Researcher: The target is a Bacillaceae cyclic-phosphate processing Receiver domain-containing protein, and the binder is an antibody Fv.

Target: MDKINVFLDDYRTCPVDYFLVETIDDCLLMMKDNEINQLSLDHDLENKYRNGFMLVEMMVAKQLFAESITIHSANVGAGKAMYKYLKSAQDEWKMPLNIIIKLRPLPLR

Starting Fv: VH: EVQLVESGGGLVQPGRSLRLSCTASGFTFSDYFMDWVRQAPGKGLEWVAEILKKIKGYHTEYAESVKGRFTISRDDSKSIVYLQMNSLRTEDTALYYCTRVEIEYKRGDLSYYMDVWGKGTTVTVSS VL: DIQMTQSPSSVSASVGDRVTITCRASQSIGSWLNWYQQKPGKAPKLLIYKASTLQSGVPSRFSGSGSGTDFTLTISSLQPEDFASYFCQQMSAFTSTFGGGTKVEME

A model of the two together, with the target as the first chain:
């Protein structure tokens, strides 16, 4: 039973041992089909409506998670909003408390 | 050789219940999501429900039109997907298809489609 | 909630005709669009997935194009076996919506 690592970004170079997805729709499908160990999320994607914030909303609504979720967006306001949304979901028992959530901005290339 | 065979359709009165079954063969059933799609007489196709794999706890999704009334489930040991239909209404009258969902992995791009369909089983809800 | 608007609802055509069917999504769906053919009394059959990729065994006279909100299925030269109904489908991780269908019938 092998868990995978997923990197959601349409700009940065994907880290070693991560699956690259460039849209939230690909990310959701990957999360539907696999168990995820490390999930690293951008906010700002080519599609302005289907962004990282919409992704975390859908993750909670559909109960799709990873063992560890890192928000790597360089967009400080959006990254904090994604982090706060997930932490609030844990506080409200909509998301397991044992899932690690980190805010670790990565610089743009 | 890949086949899906639905059964359990019939004539029922409004408010009653019916359970559909879909038996799969020719593939590793537990590796696939399974969906139900229905088609009212002379009408188009309507997605009904989806059930995920065991590693996702058999998570389910429903169309708004059936939410709270229909339950999709599966038995991987028997390669069967079920649709329990409660509180049936006349608008649930349709041919019900079971479908296999394929996910195609390509570098940087995924595809998602219903590649195998059963023949369908007819549900008629009328007084 | 994504709505799929398929047109025309029906078309009368002759063998050899070029037939074009369109689908419009209520919001951008990228290339998450599939096309199915359904002959009377039969289950739907996948023709095209991801907007433009032909399923194995589907004749090359079928083609799909488009992205975003506007999509087209084209039959370049209609054959007798192509008289059928055609459905587009938006299908992404958690949404699946079919268009209303297009019946292609003999003139």
């Amino acid at each position: 039973m092998d868990k995978i690592n997923v990197f959601l970004d349409d700009y940065r170079t994907c880290p070693v041992d991560y699956f690259l997805v460039e849209t939230i729709d690909d990310c959701l499908l990957m999360m539907k089909d696999n168990e995820i160990n490390q999930l690293s999320l951008d906010h700002d994607l080519e599609n302005k409506y289907r962004n990282g914030f919409m992704l975390v909303e859908m993750m909670v609504a559909k109960q799709l998670f990873a063992e560890s979720i890192t928000i790597h967006s360089a967009n400080v306001g959006a990254g904090k909003a994604m982090y706060k949304y997930l932490k609030s979901a844990q506080d409200e028992w909509k998301m397991p408390l044992n899932i690690i959530i980190k805010l670790r901005p990565l610089p743009l290339r | 050789e890949v086949q899906l065979v639905e059964s359990g359709g019939g004539l029922v009165q409004p408010g009653r219940s019916l359970r559909l079954s879909c038996t799969a063969s020719g593939f590793t059933f537990s590796d696939y999501f399974m969906d139900w799609v229905r088609q009212a007489p002379g009408k188009g196709l309507e997605w009904v429900a989806e059930i995920l794999k065991k590693i996702k706890g058999y998570h389910t999704e429903y169309a708004e039109s059936v939410k709270g009334r229909f339950t999709i489930s599966r038995d991987d040991s028997k390669s069967i997907v079920y649709l329990q239909m409660n509180s049936l209404r006349t608008e649930d009258t349709a041919l019900y298809y079971c479908t296999r969902v394929e996910i195609e992995y390509k570098r940087g791009d995924l595809s998602y489609y219903m590649d195998v369909w059963g023949k369908g089983t007819t549900v008629t809800v009328s007084s | 909630d994504i709505q799929m608007t398929q047109s025309p609802s029906s078309v009368s055509a002759s063998v050899g005709d070029r037939v074009t069917i369109t689908c419009r999504a209520s919001q951008s769906i990228g290339s998450w669009l599939n096309w199915y053919q359904q002959k009377p009394g039969k289950a739907p059959k996948l023709l095209i997935y991801k907007a433009s990729t032909l399923q194995s065994g589907v004749p090359s006279r079928f083609s799909g194009s488009g992205s975003g909100t506007d999509f087209t299925l084209t039959i370049s030269s209609l054959q007798p076996e192509d008289f059928a109904s055609y459905f587009c489908q938006q299908m992404s991780a958690f949404t699946s919506t079919f268009g209303g269908g297009t019946k292609v019938e003999m003139e």

Where is the site?

Modeller: Numbering each chain sequentially, it centres on the target helix carrying Asp26, Leu29, Lys32 and Asp33, with the following loop and a patch around Lys62 and Leu64. All structures and binding effects here are computed, not measured.

Researcher: Heavy-chain Ser111 only grazes target Leu29. Is the Ser111→Ile mutant predicted to be the better binder?

Modeller: No, predicted far worse, so the start remains the incumbent. No reliable pose emerges, and so faint a contact doesn't explain the loss.

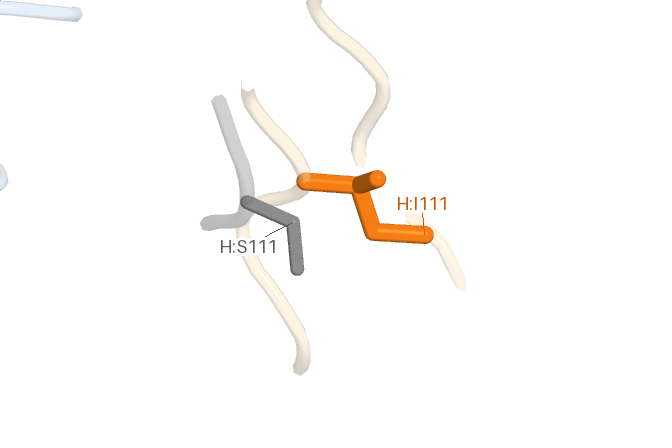
Heavy-chain Ser111→Ile overlaid on the earlier pose, old side chain gray and new orange, with no target residue (otherwise blue) close enough to draw. In every panel, a dashed line is a polar contact in that particular model; a bond that most other predictions lack is treated as absent in the text.

Researcher: Heavy-chain Phe33 rests against target Lys32 and Asp33. Does Phe33→Leu strengthen or weaken the complex?

Modeller: It strengthens the modelled complex and becomes the incumbent. Leucine only brushes those residues, while heavy-chain Tyr105 trades hydrogen bonds to target Asp33 and Asn34 for contacts with Phe19 and Leu20. The smaller side chain may let the loops settle differently.

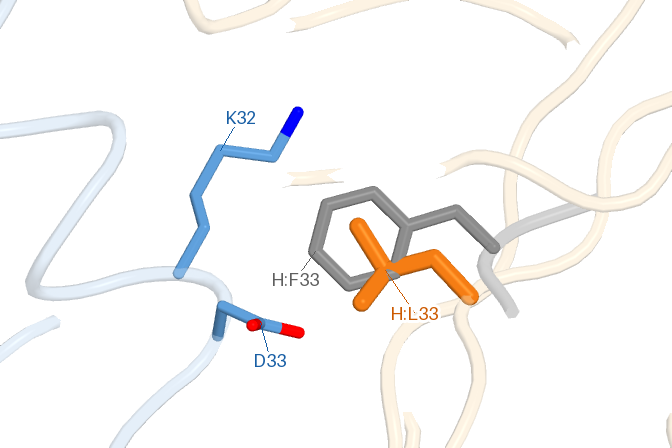
Heavy-chain Phe33→Leu beside target Lys32 and Asp33.

Researcher: Heavy-chain Lys56 hydrogen-bonds to the backbone of target Met31 and Asn34; light-chain Ala93 touches target Leu28 and bonds through its backbone to Lys32. Might Lys56→Tyr/Ala93→Gln be expected to bind more poorly?

Modeller: Yes, far poorer binding is expected, with no dependable pose. Neither replacement can be singled out from this pair.

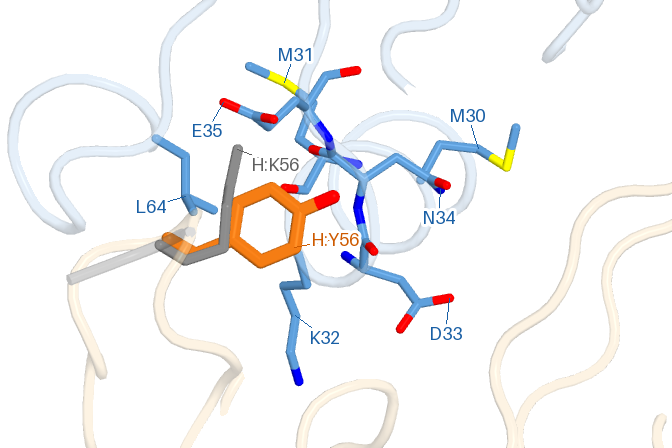
Heavy-chain Lys56→Tyr overlaid on the earlier pose, near target Met31, Lys32 and Asn34.

Researcher: Heavy-chain Leu110 lies against target Asp26, Leu29 and Met30. Quick check on Leu110→Asn: gain, loss, or wash?

Modeller: A predicted loss. A backbone hydrogen bond to target Asp26 replaces that packing, which suggests the spot prefers a nonpolar side chain.

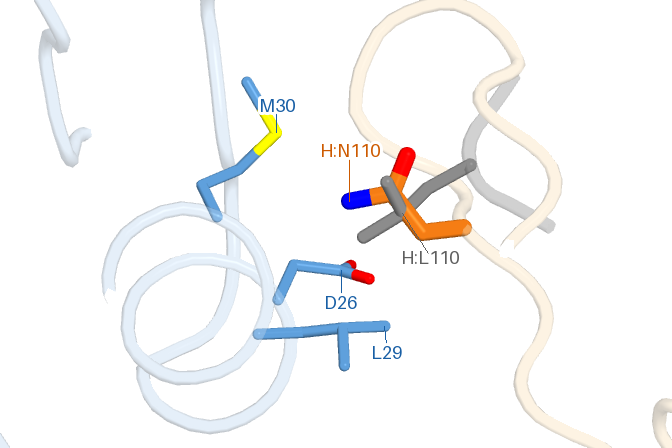
Heavy-chain Leu110→Asn with target Asp26, Leu29 and Met30.

Researcher: Heavy-chain Leu33 skims target Lys32 and Asp33; light-chain Trp32 hydrogen-bonds to target Asp26 and covers Leu29. Is Leu33→Asp/Trp32→Ser predicted to bind better?

Modeller: No, predicted far worse, and its placement is uncertain. Putting an acid near target Asp33, removing the aromatic ring, or both could be responsible.

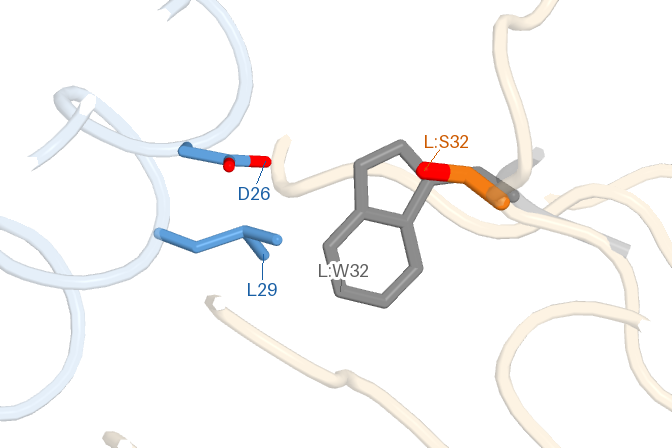
Light-chain Trp32→Ser overlaid on the earlier pose, near target Asp26 and Leu29.

Researcher: Heavy-chain Lys56→Asn/light-chain Trp32→Val changes the residues bonded to the target's backbone and its Asp26, respectively. Does that strengthen or weaken the complex?

Modeller: It weakens it greatly in the prediction, leaving no trustworthy pose. Two anchors may be disturbed at once.

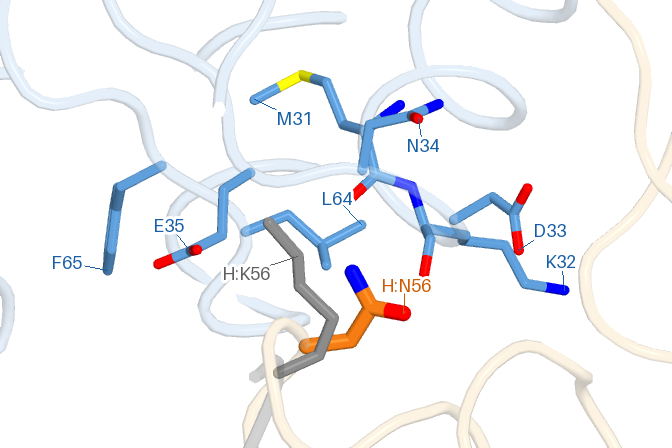
Heavy-chain Lys56→Asn overlaid on the earlier pose, near target Met31, Lys32 and Asn34.

Researcher: Light-chain Thr95 has no lasting target contact. Might Thr95→Tyr be expected to bind more poorly?

Modeller: No; predicted binding is similar, and the incumbent stays. Tyrosine doesn't engage the target either, which probably explains the tolerance.

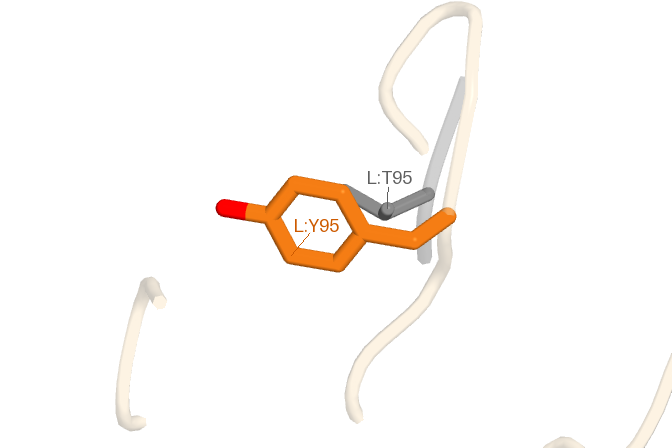
Light-chain Thr95→Tyr, with no target residue close enough to draw.

Researcher: Heavy-chain Lys53 forms a salt bridge with target Asp33 and hydrogen-bonds to its backbone. Lys53→His: gain, loss, or wash?

Modeller: A large predicted loss, without a settled pose. Histidine is shorter and mostly neutral, so it likely cannot maintain the salt bridge.

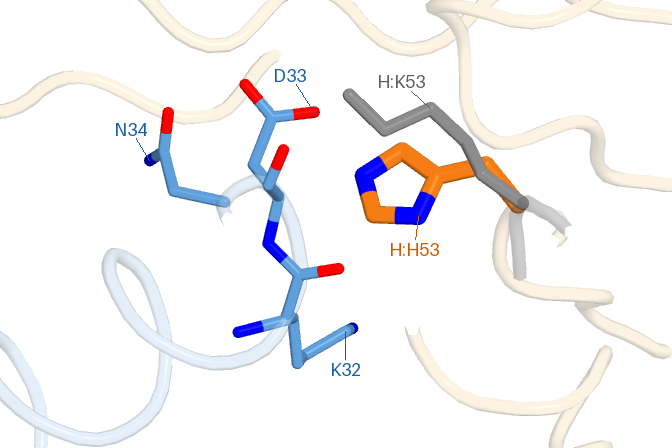
Heavy-chain Lys53→His overlaid on the earlier pose, near target Lys32, Asp33 and Asn34.

Researcher: Besides bonding to the target backbone, heavy-chain Lys56 leans on target Lys32. Is Lys56→Val predicted to be the better binder?

Modeller: No, predicted far worse, with no clear docking position. Valine's short side chain cannot donate hydrogen bonds, a likely cause.

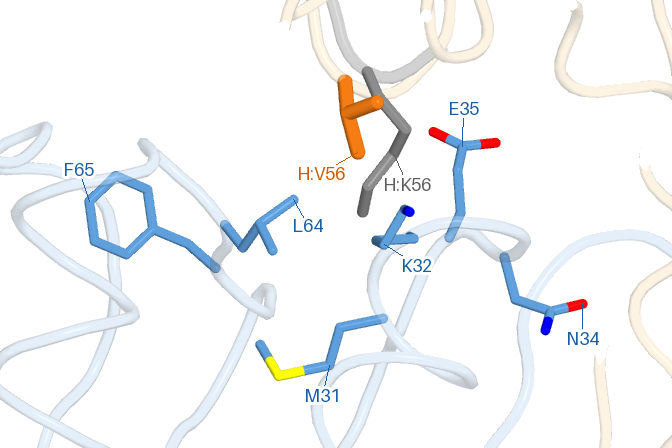
Heavy-chain Lys56→Val overlaid on the earlier pose, near target Met31, Lys32 and Asn34.

Researcher: Back to heavy-chain Leu33, which hardly reaches target Lys32 and Asp33. Does Leu33→Trp strengthen or weaken the complex?

Modeller: It weakens the computed complex. Tryptophan presses on target Leu29, Lys32 and Asp33 and hydrogen-bonds to Asp33, but heavy-chain Tyr112 loses its bond to target Lys32, and heavy-chain Tyr105 loses target Leu20. Bulk here seems to disturb the neighbours.

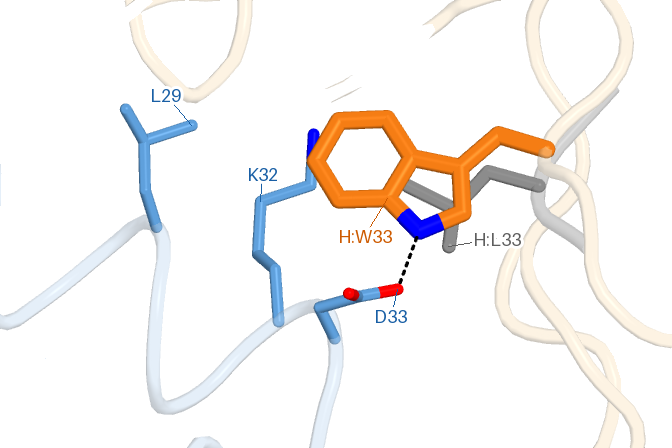
Heavy-chain Leu33→Trp with target Leu29, Lys32 and Asp33.

Researcher: Light-chain Phe94 nestles among target Leu28, Met58, Lys62 and Leu64. Might Phe94→Trp be expected to bind more poorly?

Modeller: Yes, poorer binding is expected. Tryptophan touches the same residues, so the contacts offer little explanation; perhaps the larger ring fits less well.

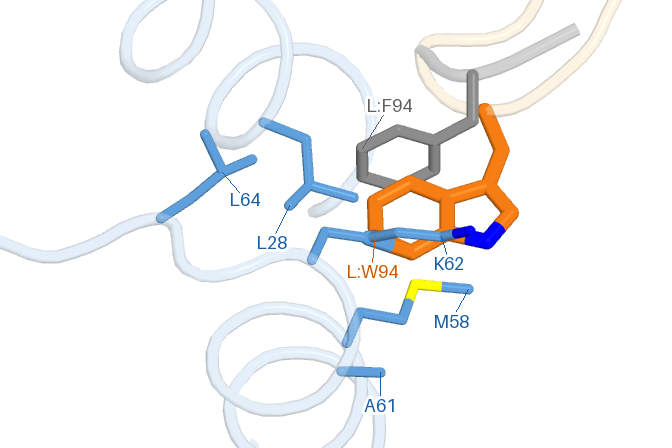
Light-chain Phe94→Trp among target Leu28, Met58, Lys62 and Leu64.

Researcher: Heavy-chain Gly57 makes no persistent target contact. Quick check on Gly57→Asn: gain, loss, or wash?

Modeller: A predicted wash, so glycine stays. Asparagine finds no target partner either, and light-chain Trp32 loses its bond to target Asp26 at no evident cost.

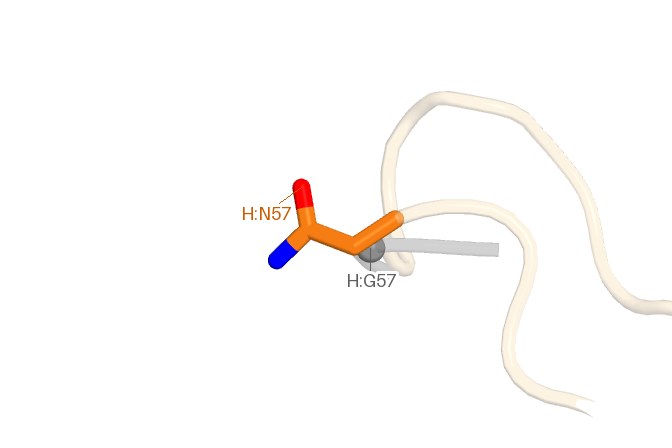
Heavy-chain Gly57→Asn, with no target residue close enough to draw.

Researcher: Is heavy-chain Lys56→Asn alone, at the contact with target Met31, Lys32 and Asn34, predicted to bind better?

Modeller: No, predicted far worse. Asparagine keeps the backbone bond to target Met31 and touches Lys32 and Leu64, but misses Asn34. Bridging both backbone sites probably takes lysine's reach and charged tip.

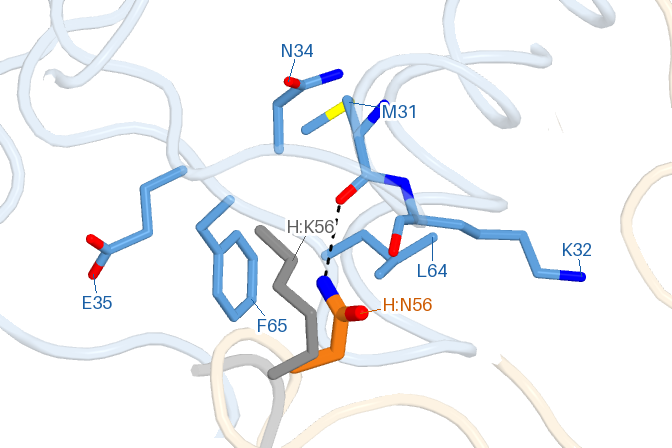
Heavy-chain Lys56→Asn with target Met31, Lys32, Asn34 and Leu64.

Researcher: In the incumbent, light-chain Trp32 still bonds to target Asp26 and covers Leu29. Does Trp32→Tyr strengthen or weaken the complex?

Modeller: It strengthens the predicted complex and is carried forward. Tyrosine hydrogen-bonds to target Thr23 and Asp26 and lies against Asp25, while light-chain Lys50 gains a salt bridge to target Asp26. A smaller ring with a hydroxyl may suit this polar edge.

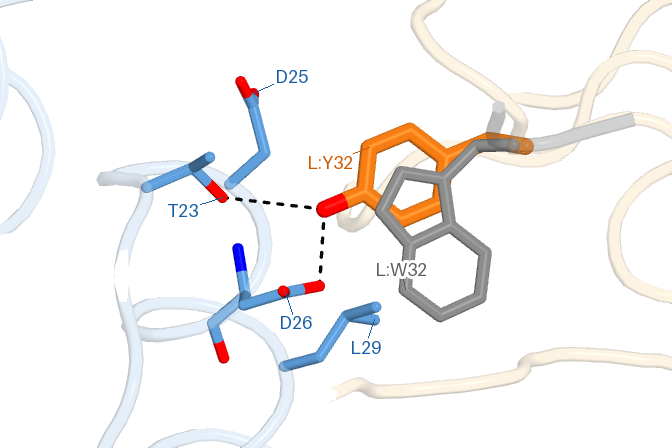
Light-chain Trp32→Tyr with target Thr23, Asp25, Asp26 and Leu29.

Researcher: Heavy-chain Glu50 forms a salt bridge with target Lys32, and light-chain Ala93 meets target Leu28 and Lys32. Might Glu50→Asp/Ala93→Arg be expected to bind more poorly?

Modeller: Yes, far poorer binding is expected. Aspartate keeps the bridge. Arginine gives up alanine's contacts and pairs with target Asp25, but sits against target Arg50. Repulsion there is plausible, though neither replacement is tried alone.

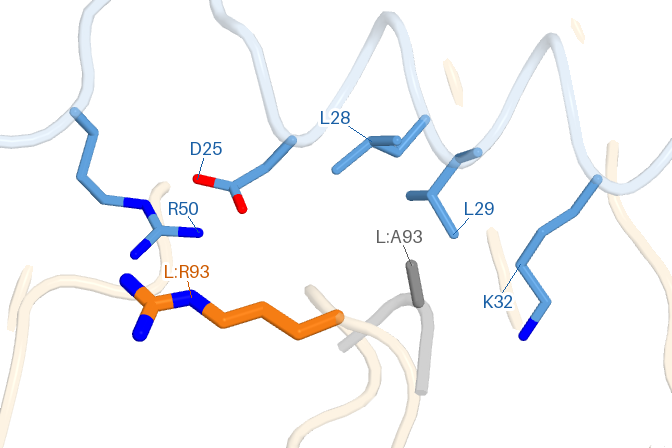
Light-chain Ala93→Arg with target Asp25, Leu28, Lys32 and Arg50.

Researcher: Now heavy-chain Lys56→Tyr by itself, where lysine links the backbone of target Met31 and Asn34. Gain, loss, or wash?

Modeller: A large computed loss, with no convincing pose. A rigid, neutral ring presumably cannot reproduce that link.

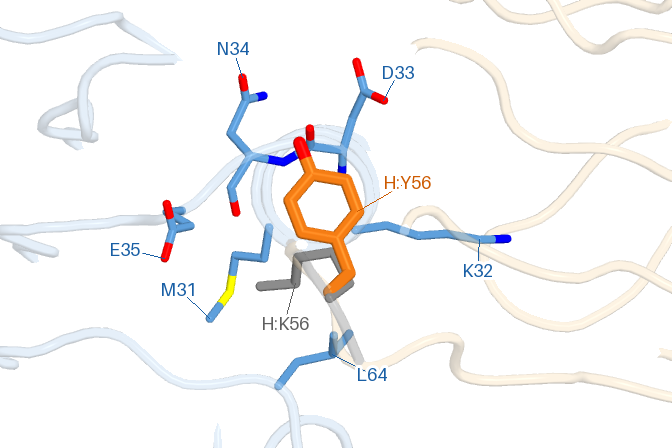
Heavy-chain Lys56→Tyr overlaid on the earlier pose, near target Met31, Lys32 and Asn34.

Researcher: Heavy-chain Glu102 has no stable target contact, and heavy-chain Asp109 sits near the likewise negative target Asp26. Is Glu102→Val/Asp109→Val predicted to be the better binder?

Modeller: Yes, predicted better, and it becomes the incumbent. Neither valine holds a target contact. Relief of charge repulsion is a reasonable inference, but the credit belongs to the pair.

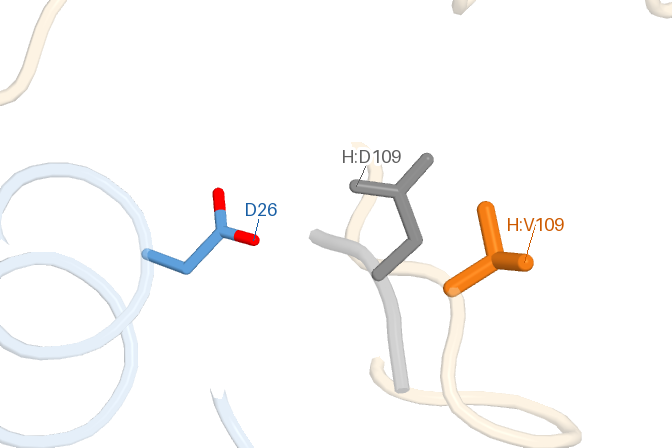
Heavy-chain Asp109→Val near target Asp26.

Researcher: Which design is best overall?

Modeller: The one with heavy-chain Phe33→Leu/Glu102→Val/Asp109→Val and light-chain Trp32→Tyr. It is predicted to bind far better than the start, with a confidently modelled interface.

Its sequence: VH: EVQLVESGGGLVQPGRSLRLSCTASGFTFSDYLMDWVRQAPGKGLEWVAEILKKIKGYHTEYAESVKGRFTISRDDSKSIVYLQMNSLRTEDTALYYCTRVVIEYKRGVLSYYMDVWGKGTTVTVSS VL: DIQMTQSPSSVSASVGDRVTITCRASQSIGSYLNWYQQKPGKAPKLLIYKASTLQSGVPSRFSGSGSGTDFTLTISSLQPEDFASYFCQQMSAFTSTFGGGTKVEME

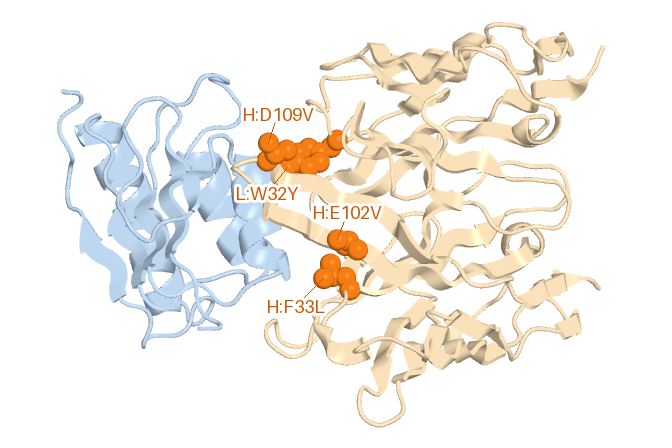
The final complex, target pale blue and binder pale orange, with side chains that differ from the start as orange spheres.

Researcher: What does this target want from a binder?

Modeller: The predictions favor long, positive side chains at the end of the target helix: heavy-chain Lys53 for target Asp33, and heavy-chain Lys56 for the backbone of target Met31 and Asn34. Target Lys32 is held by heavy-chain Glu50 and Tyr112 and the backbone of light-chain Ala93.

Around that core, they favor nonpolar packing from heavy-chain Leu110 and light-chain Phe94, a modest leucine at heavy-chain position 33, and tyrosine at light-chain position 32 facing target Asp26. They argue against replacing either lysine, making heavy-chain position 110 polar, or putting tryptophan at heavy-chain 33 or light-chain 94. More tentatively, they disfavor like charges near target Asp26 and Arg50.